The target is a RimJ/RimL family protein N-acetyltransferase from Bradyrhizobium.

Target sequence: MSEDFVSQDKKGRTITFDVDDRGVLAYHQKKKIGEFTLRVIDDDLLGTAVHADVIDLDNKFHNAGIGNEMVRLAFQHHGQKIVPPATFYPESANRNTMTPEGFRLMAAGQKHGWVTEFPDKEVPDKEYDED

Starting minibinder sequence: PSVEEYVEMFKGMSAKEVMDAIAKRKIKPKTALKVIERLGKLRKPSYEELRTFFNQFNEIYKDNEVARLQLRNIIIGLMNQ

The predicted pose of the binder on its target:
Amino acid sequence: MSEDFVSQDKKGRTITFDVDDRGVLAYHQKKKIGEFTLRVIDDDLLGTAVHADVIDLDNKFHNAGIGNEMVRLAFQHHGQKIVPPATFYPESANRNTMTPEGFRLMAAGQKHGWVTEFPDKEVPDKEYDED
Amino acid sequence: PSVEEYVEMFKGMSAKEVMDAIAKRKIKPKTALKVIERLGKLRKPSYEELRTFFNQFNEIYKDNEVARLQLRNIIIGLMNQ
């Protein structure tokens, strides 16, 4: 399923978004300027999980709301929170690490309710007692 | 009880009985994750047992998104053993 969206960024530029199950592509004047790709894991038992894979946006288009719009559209399309990439741990050199911009985008998505907690976060235990 | 003690206590129980006991004892989610993983590796649960673990864990720990995300990964691993 594929959808096209058109909006204005904060600087008044017309941005076109191509949205489908695999993610969101962003264009300005027919030139690709960014992408937010997703990996969908669908299972009869577990249901669907939608994982963020690649988060990229041309430097010229930063700080204009385009990244947030891509995450919002992905959330809207799938009807569920996006699971962000694992971790900002620099010492995990062989892992997919986010840029500082990608991390901030995921954190903003968490605040908006579009993105889950980071999956490698420490499990909160303090509300439970063991006997 | 330690994870090992819970595993011993639960190993003769059905998946439903295990999850009922986890809920009744208000076991910490981190401990419950380890217990379910260990039980699953020991007895290679059926599809219906995995469904029971998944659904009941998600209800018991519905306010703990991190725990639910981690359980999903554990169940995927158990399905593939």

Every complex described here is modelled, and every binding outcome is predicted from those models rather than measured.

## Candidate 1

With K28S, F54I and N64I, predicted binding is stronger, and this becomes the working design. The binder's loop residue Lys28 rests against target Asp125 and Glu130, whereas the shorter serine hydrogen-bonds to Asp125. Ile64 trades asparagine's hydrogen bond to the target's Pro124 backbone for packing against Pro124 and Tyr128, rings that suit a nonpolar neighbour. Ile54 keeps phenylalanine's contacts with target Leu45 and Leu46. Any of these mutations may contribute.

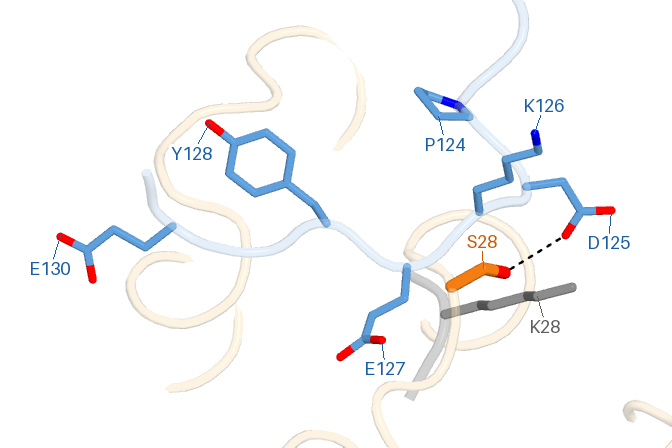
K28S beside target Asp125, Lys126 and Glu130, with the old side chain gray, the new one orange and the target's residues blue. The close-ups each come from a single predicted structure, whose polar contacts are dashed; the discussion ignores those that don't recur across predictions.

## Candidate 2

P1M, K24N and V66N decrease predicted affinity and are dropped. In helix 5, binder Val66 nestles among target Glu117, Lys121 and Val123, its backbone hydrogen-bonded to Glu117. Asparagine bonds to the Lys121 backbone but gives up those contacts. This is the likeliest cost, since binder Met1 only grazes the target and position 24 makes no lasting contact.

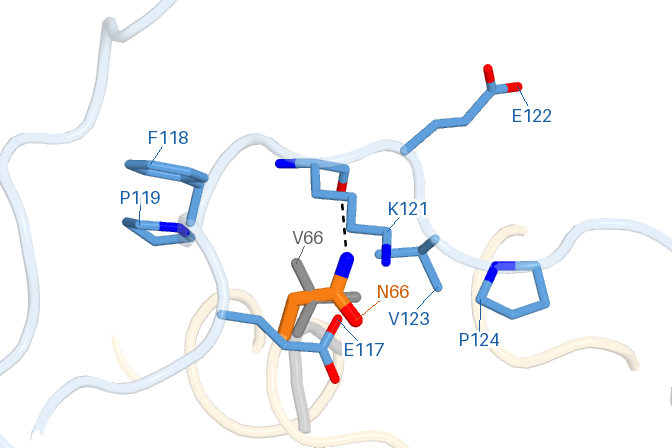
V66N among target Glu117, Lys121 and Val123.

## Candidate 3

Carrying R51W and K62Y, the binder is far less likely to bind, by the model. Its Arg51 lies against target Leu45 in the working design, and its Lys62 brushes target Glu130. Aromatic rings may fit poorly in place of these flexible, charged side chains, but the candidate cannot be placed reliably enough to tell.

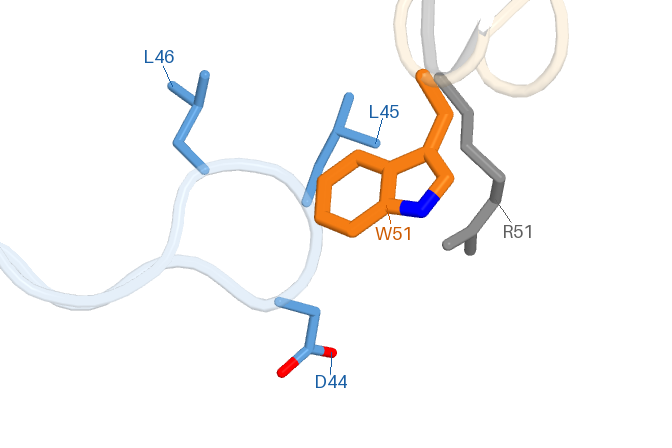
R51W near target Leu45, overlaid on the working design's pose.

## Candidate 4

P1Q and L71F are predicted to stabilize the complex, and both join the working design. Neither the binder's first residue nor position 71 in helix 5 touches the target steadily, before or after, so the contacts do not explain the gain.

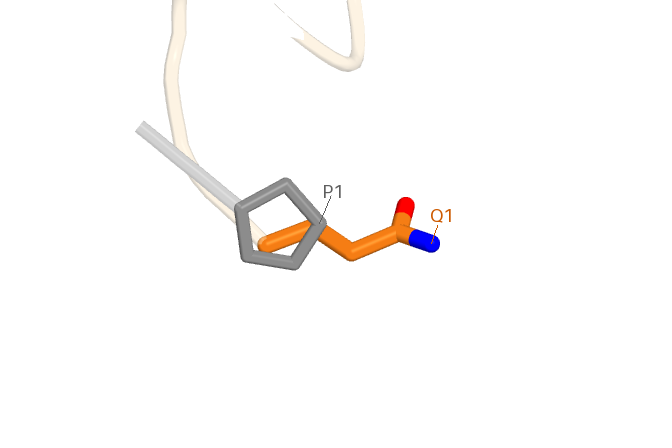
P1Q, with no target residue near enough to draw.

## Candidate 5

K26N, K30R, T31M and L69V make predicted binding much weaker and are discarded. Binder Asn26 loses lysine's backbone hydrogen bond with target Tyr128. In helix 5, the shorter Val69 leaves target Val83 for Thr116 and Pro119. Binder Arg30 preserves the salt bridge to target Glu122, and position 31 has little contact to lose, so suspicion falls mainly on positions 26 and 69.

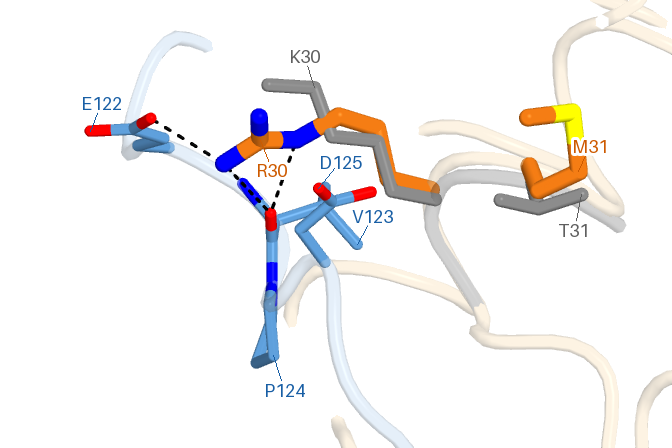
K30R and T31M beside target Glu122 through Asp125.

## Candidate 6

With V66N and M79R, predicted affinity decreases sharply. Binder Arg79 exchanges methionine's packing against target Leu45 for a salt bridge to Asp43. Binder Asn66 bonds to the target backbone at Lys121 and Glu122 and still touches Val123, but again loses Glu117. The new polar contacts apparently do not repay what is lost.

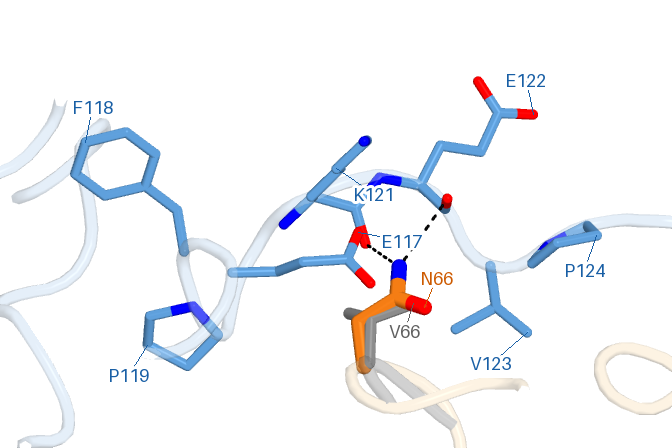
V66N with target Glu117, Lys121, Glu122 and Val123.

## Candidate 7

The model rates a binder with K30Y, L50Y, D63E and E65A far less likely to bind, and finds no dependable placement for it. The mutations remove the charges that pair binder Lys30 with target Glu122 and binder Glu65 with target Lys81, a plausible cause. Tyrosine at position 50 may also crowd target Leu45.

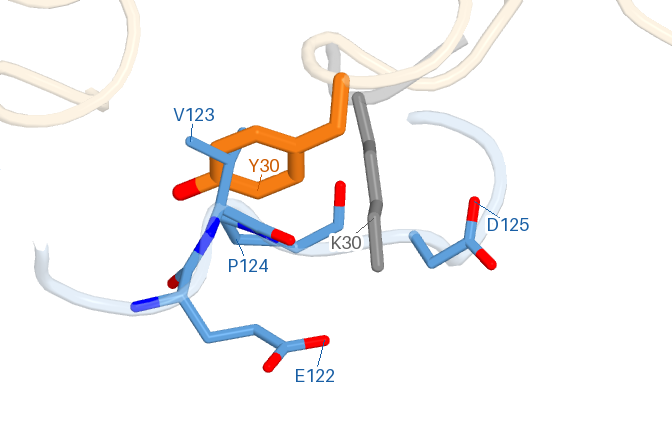
K30Y near target Glu122 through Asp125, superimposed on the working design's pose.

## Candidate 8

K26M, D63N, E65H and R72Y are predicted to destabilize the complex severely, leaving its geometry uncertain. In the working design, binder Arg72 hydrogen-bonds to the target backbone at Ile41, Leu46 and Gly47, a network that tyrosine's hydroxyl could hardly reproduce. Histidine at 65 also lacks the negative charge that attracts target Lys81. Either loss could matter.

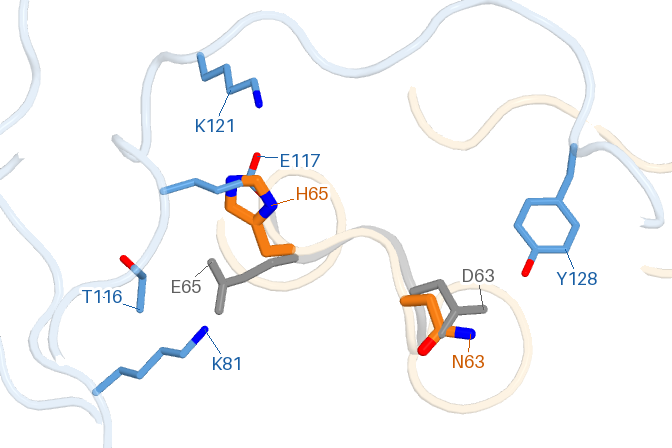
E65H and D63N with target Lys81, Glu117 and Tyr128, overlaid on the working design's pose.

## Candidate 9

With Y47R, T52V, N73D and M79Q, predicted affinity increases, and all are carried forward. In helix 4, Arg47 keeps tyrosine's contact with target Leu45 and adds a salt bridge to Asp44. Its hydrocarbon stem and charged tip suit a leucine next to an acid, which may explain the gain, though the mutation is not tested alone. Binder Gln79 only skims target Leu45, where methionine packed, and positions 52 and 73 remain without steady contacts.

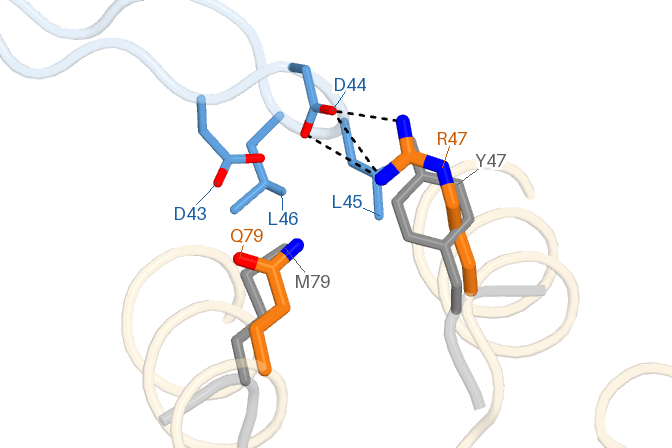
Y47R and M79Q around target Asp43, Asp44 and Leu45.

## Candidate 10

I27D, S28N, L33M and I75V give much weaker predicted binding and no trustworthy arrangement of the complex. Binder Asp27 would bring negative charge near target Asp129, while replacing binder Ser28 may disturb its hydrogen bonds to target Asp125. The other mutations alter side chains that cover target Val123 and Leu46, so the cause stays open.

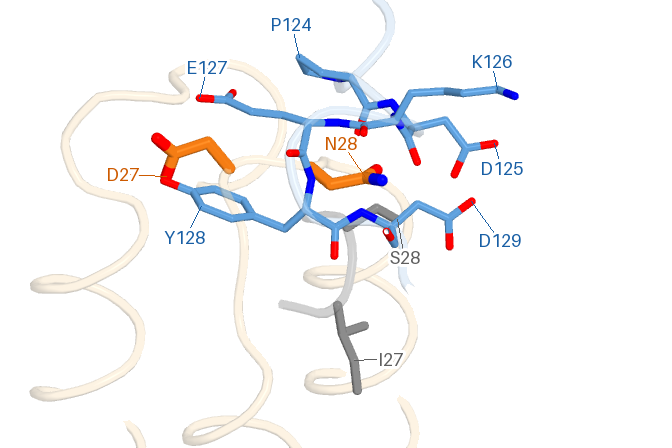
S28N and I27D near target Asp125, Tyr128 and Asp129, laid onto the working design's pose.

## Candidate 11

R47Q, Y61W and R72Y leave the binder far less likely to bind, by the model, and its new contacts are unresolved. Glutamine cannot keep the salt bridge to target Asp44, and tryptophan enlarges the ring beside target Tyr128. R72Y recurs from candidate 8, which suggests, without proving, that the arginine's bonds to the target backbone matter.

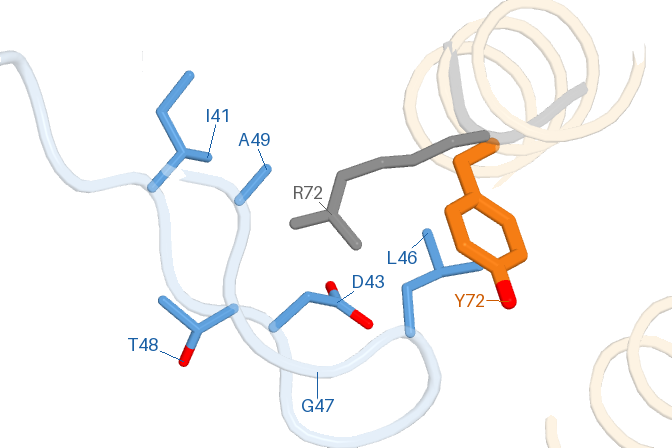
R72Y near target Ile41, Leu46 and Gly47, overlaid on the working design's pose.

## Candidate 12

P29E and E65H cause a large decrease in predicted affinity, with no reliable binding geometry. Binder Pro29 ordinarily sits against target Val123 and Pro124, a nonpolar patch ill suited to glutamate. Histidine again removes the charged partner of target Lys81, so both mutations are plausible culprits.

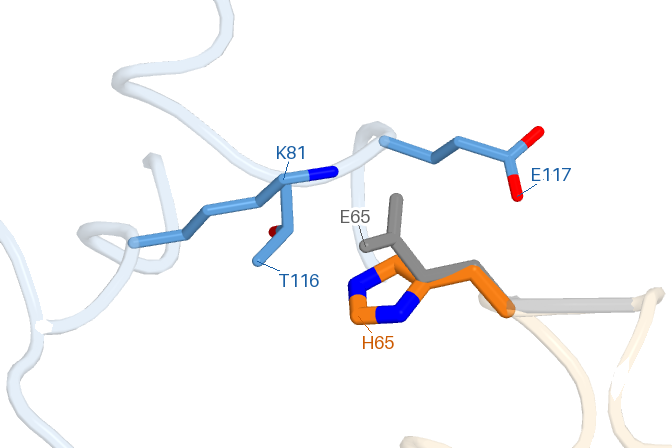
E65H beside target Lys81, Thr116 and Glu117, superimposed on the working design's pose.

## Candidate 13

Together, E65D and I75E are predicted to destabilize the complex greatly, and the binder's position is again uncertain. Aspartate retains the charge at 65 but may fall short of target Lys81. At 75, a carboxylate replaces the isoleucine covering target Leu46, probably a poor match for that hydrophobic surface.

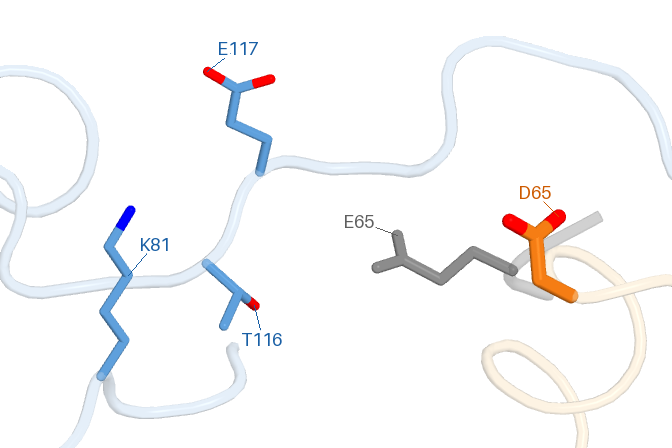
E65D with target Lys81, Thr116 and Glu117.

## Candidate 14

With Y6E, R25H, L50Q and E65D, predicted binding is far weaker. Binder Asp65 loses the salt bridge to target Lys81, the packing against Thr116 and the bond to the Glu117 backbone, yet stays near Glu117's like charge. Reach therefore seems to matter as well as charge. Other losses may contribute: Gln50 loosens the contact with target Leu45, binder Tyr61 leaves target Tyr128, and binder Ser28 loses a hydrogen bond to target Asp125.

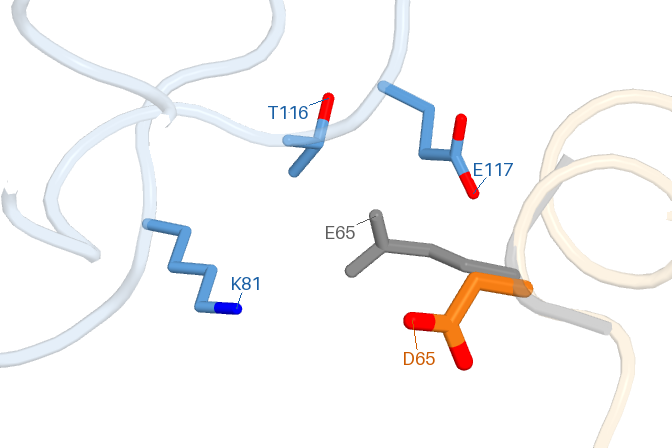
E65D next to target Lys81, Thr116 and Glu117.

## Candidate 15

I64S, V66N and D73N decrease predicted affinity steeply. Binder Ser64 engages target Tyr128 but abandons Pro124, while binder Asn66 retains only its contact with target Lys121. Position 73 still has no steady partner. Every candidate containing V66N fares worse and loses that position's hold on target Glu117, suggesting that valine fits better here, although other mutations always accompany it.

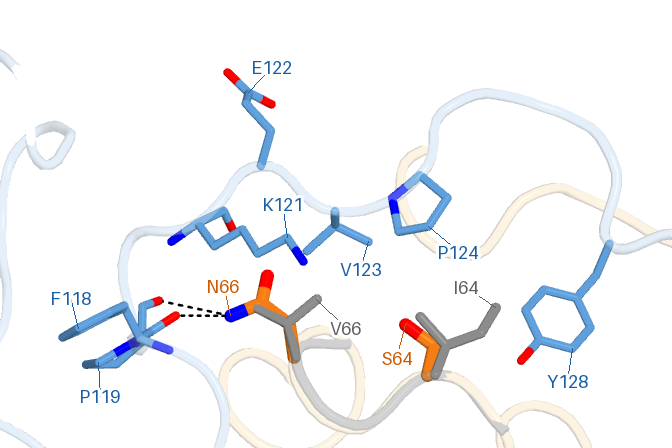
V66N and I64S among target Lys121, Val123, Pro124 and Tyr128.

## Candidate 16

K30R and R51K leave predicted binding essentially unchanged, and the working design stands. Binder Arg30 keeps the salt bridge to target Glu122 and adds another to Asp125, while binder Lys51 settles more closely against target Leu45. These charge-preserving mutations are tolerated together, but their extra contacts bring no clear benefit.

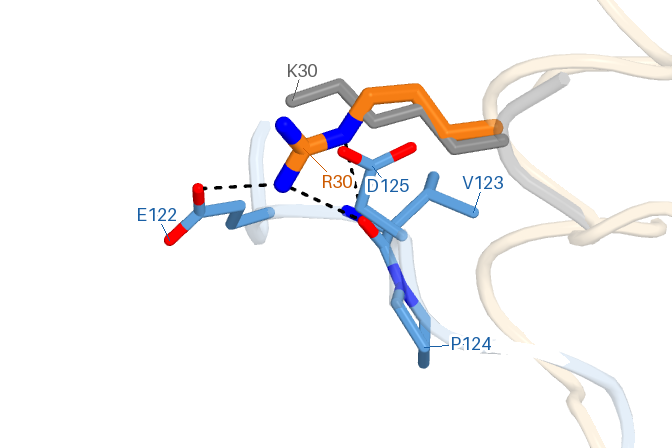
K30R alongside target Glu122, Val123 and Asp125.

## Candidate 17

S28E, I54K, F71I and Q79K are predicted to destabilize the complex markedly and are not kept. Binder Glu28 loses serine's hydrogen bonds and sets an acid against target Asp125, while nearby binder Lys30 loses its backbone bond with target Pro124. Lysine at 54 puts a charge against target Leu45 and Leu46. These mismatches probably outweigh the new salt bridges from binder Lys79 to target Asp43 and Asp44.

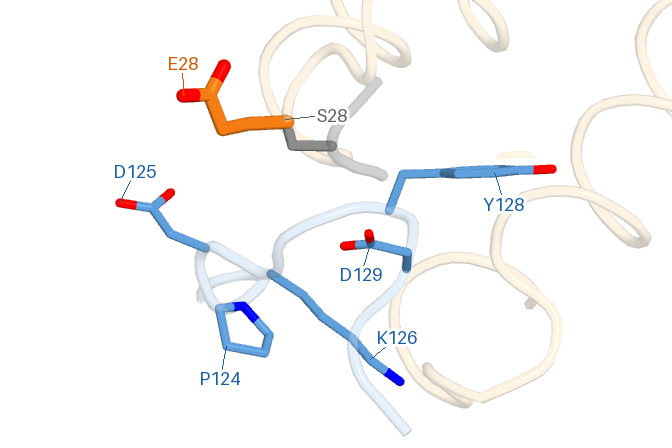
S28E near target Pro124, Asp125 and Lys126.

## The final design

Candidate 9 is the best design overall, with much stronger predicted binding than the start. It carries P1Q, K28S, Y47R, T52V, F54I, N64I, L71F, N73D and M79Q.

Final sequence: QSVEEYVEMFKGMSAKEVMDAIAKRKISPKTALKVIERLGKLRKPSREELRVFINQFNEIYKDIEVARLQFRDIIIGLQNQ

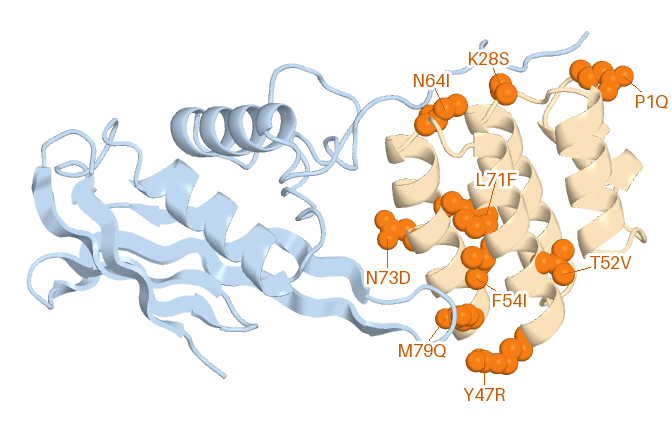
The final complex, with the target pale blue, the binder pale orange and side chains that differ from the start as orange spheres.

## What the target favors

The predictions favor a binder that holds the target loops around Leu45 and from Thr116 to Tyr128, although individual preferences are inferred from grouped mutations. At the first, nonpolar binder residues Leu50, Ile54, Ile75 and Ile76 cover target Leu45 and Leu46. Arginine at binder position 47 pairs with target Asp44, and arginine at 72 bonds to the target backbone.

Along the second, the favored binder has nonpolar Pro29, Leu33, Ile64 and Val66 around target Val123 and Pro124, and Tyr61 against target Tyr128. It offers a small hydrogen-bonding serine at 28 to target Asp125, lysine or arginine at 30 to target Glu122, and the full reach of glutamate at 65 to target Lys81.

The predictions argue against charges on the target's leucine patch, acids at binder positions 27 to 29, asparagine at 66, and replacing binder Glu65 or Arg72. An added salt bridge at position 79 does not rescue the candidates that give up packing and backbone hydrogen bonds elsewhere.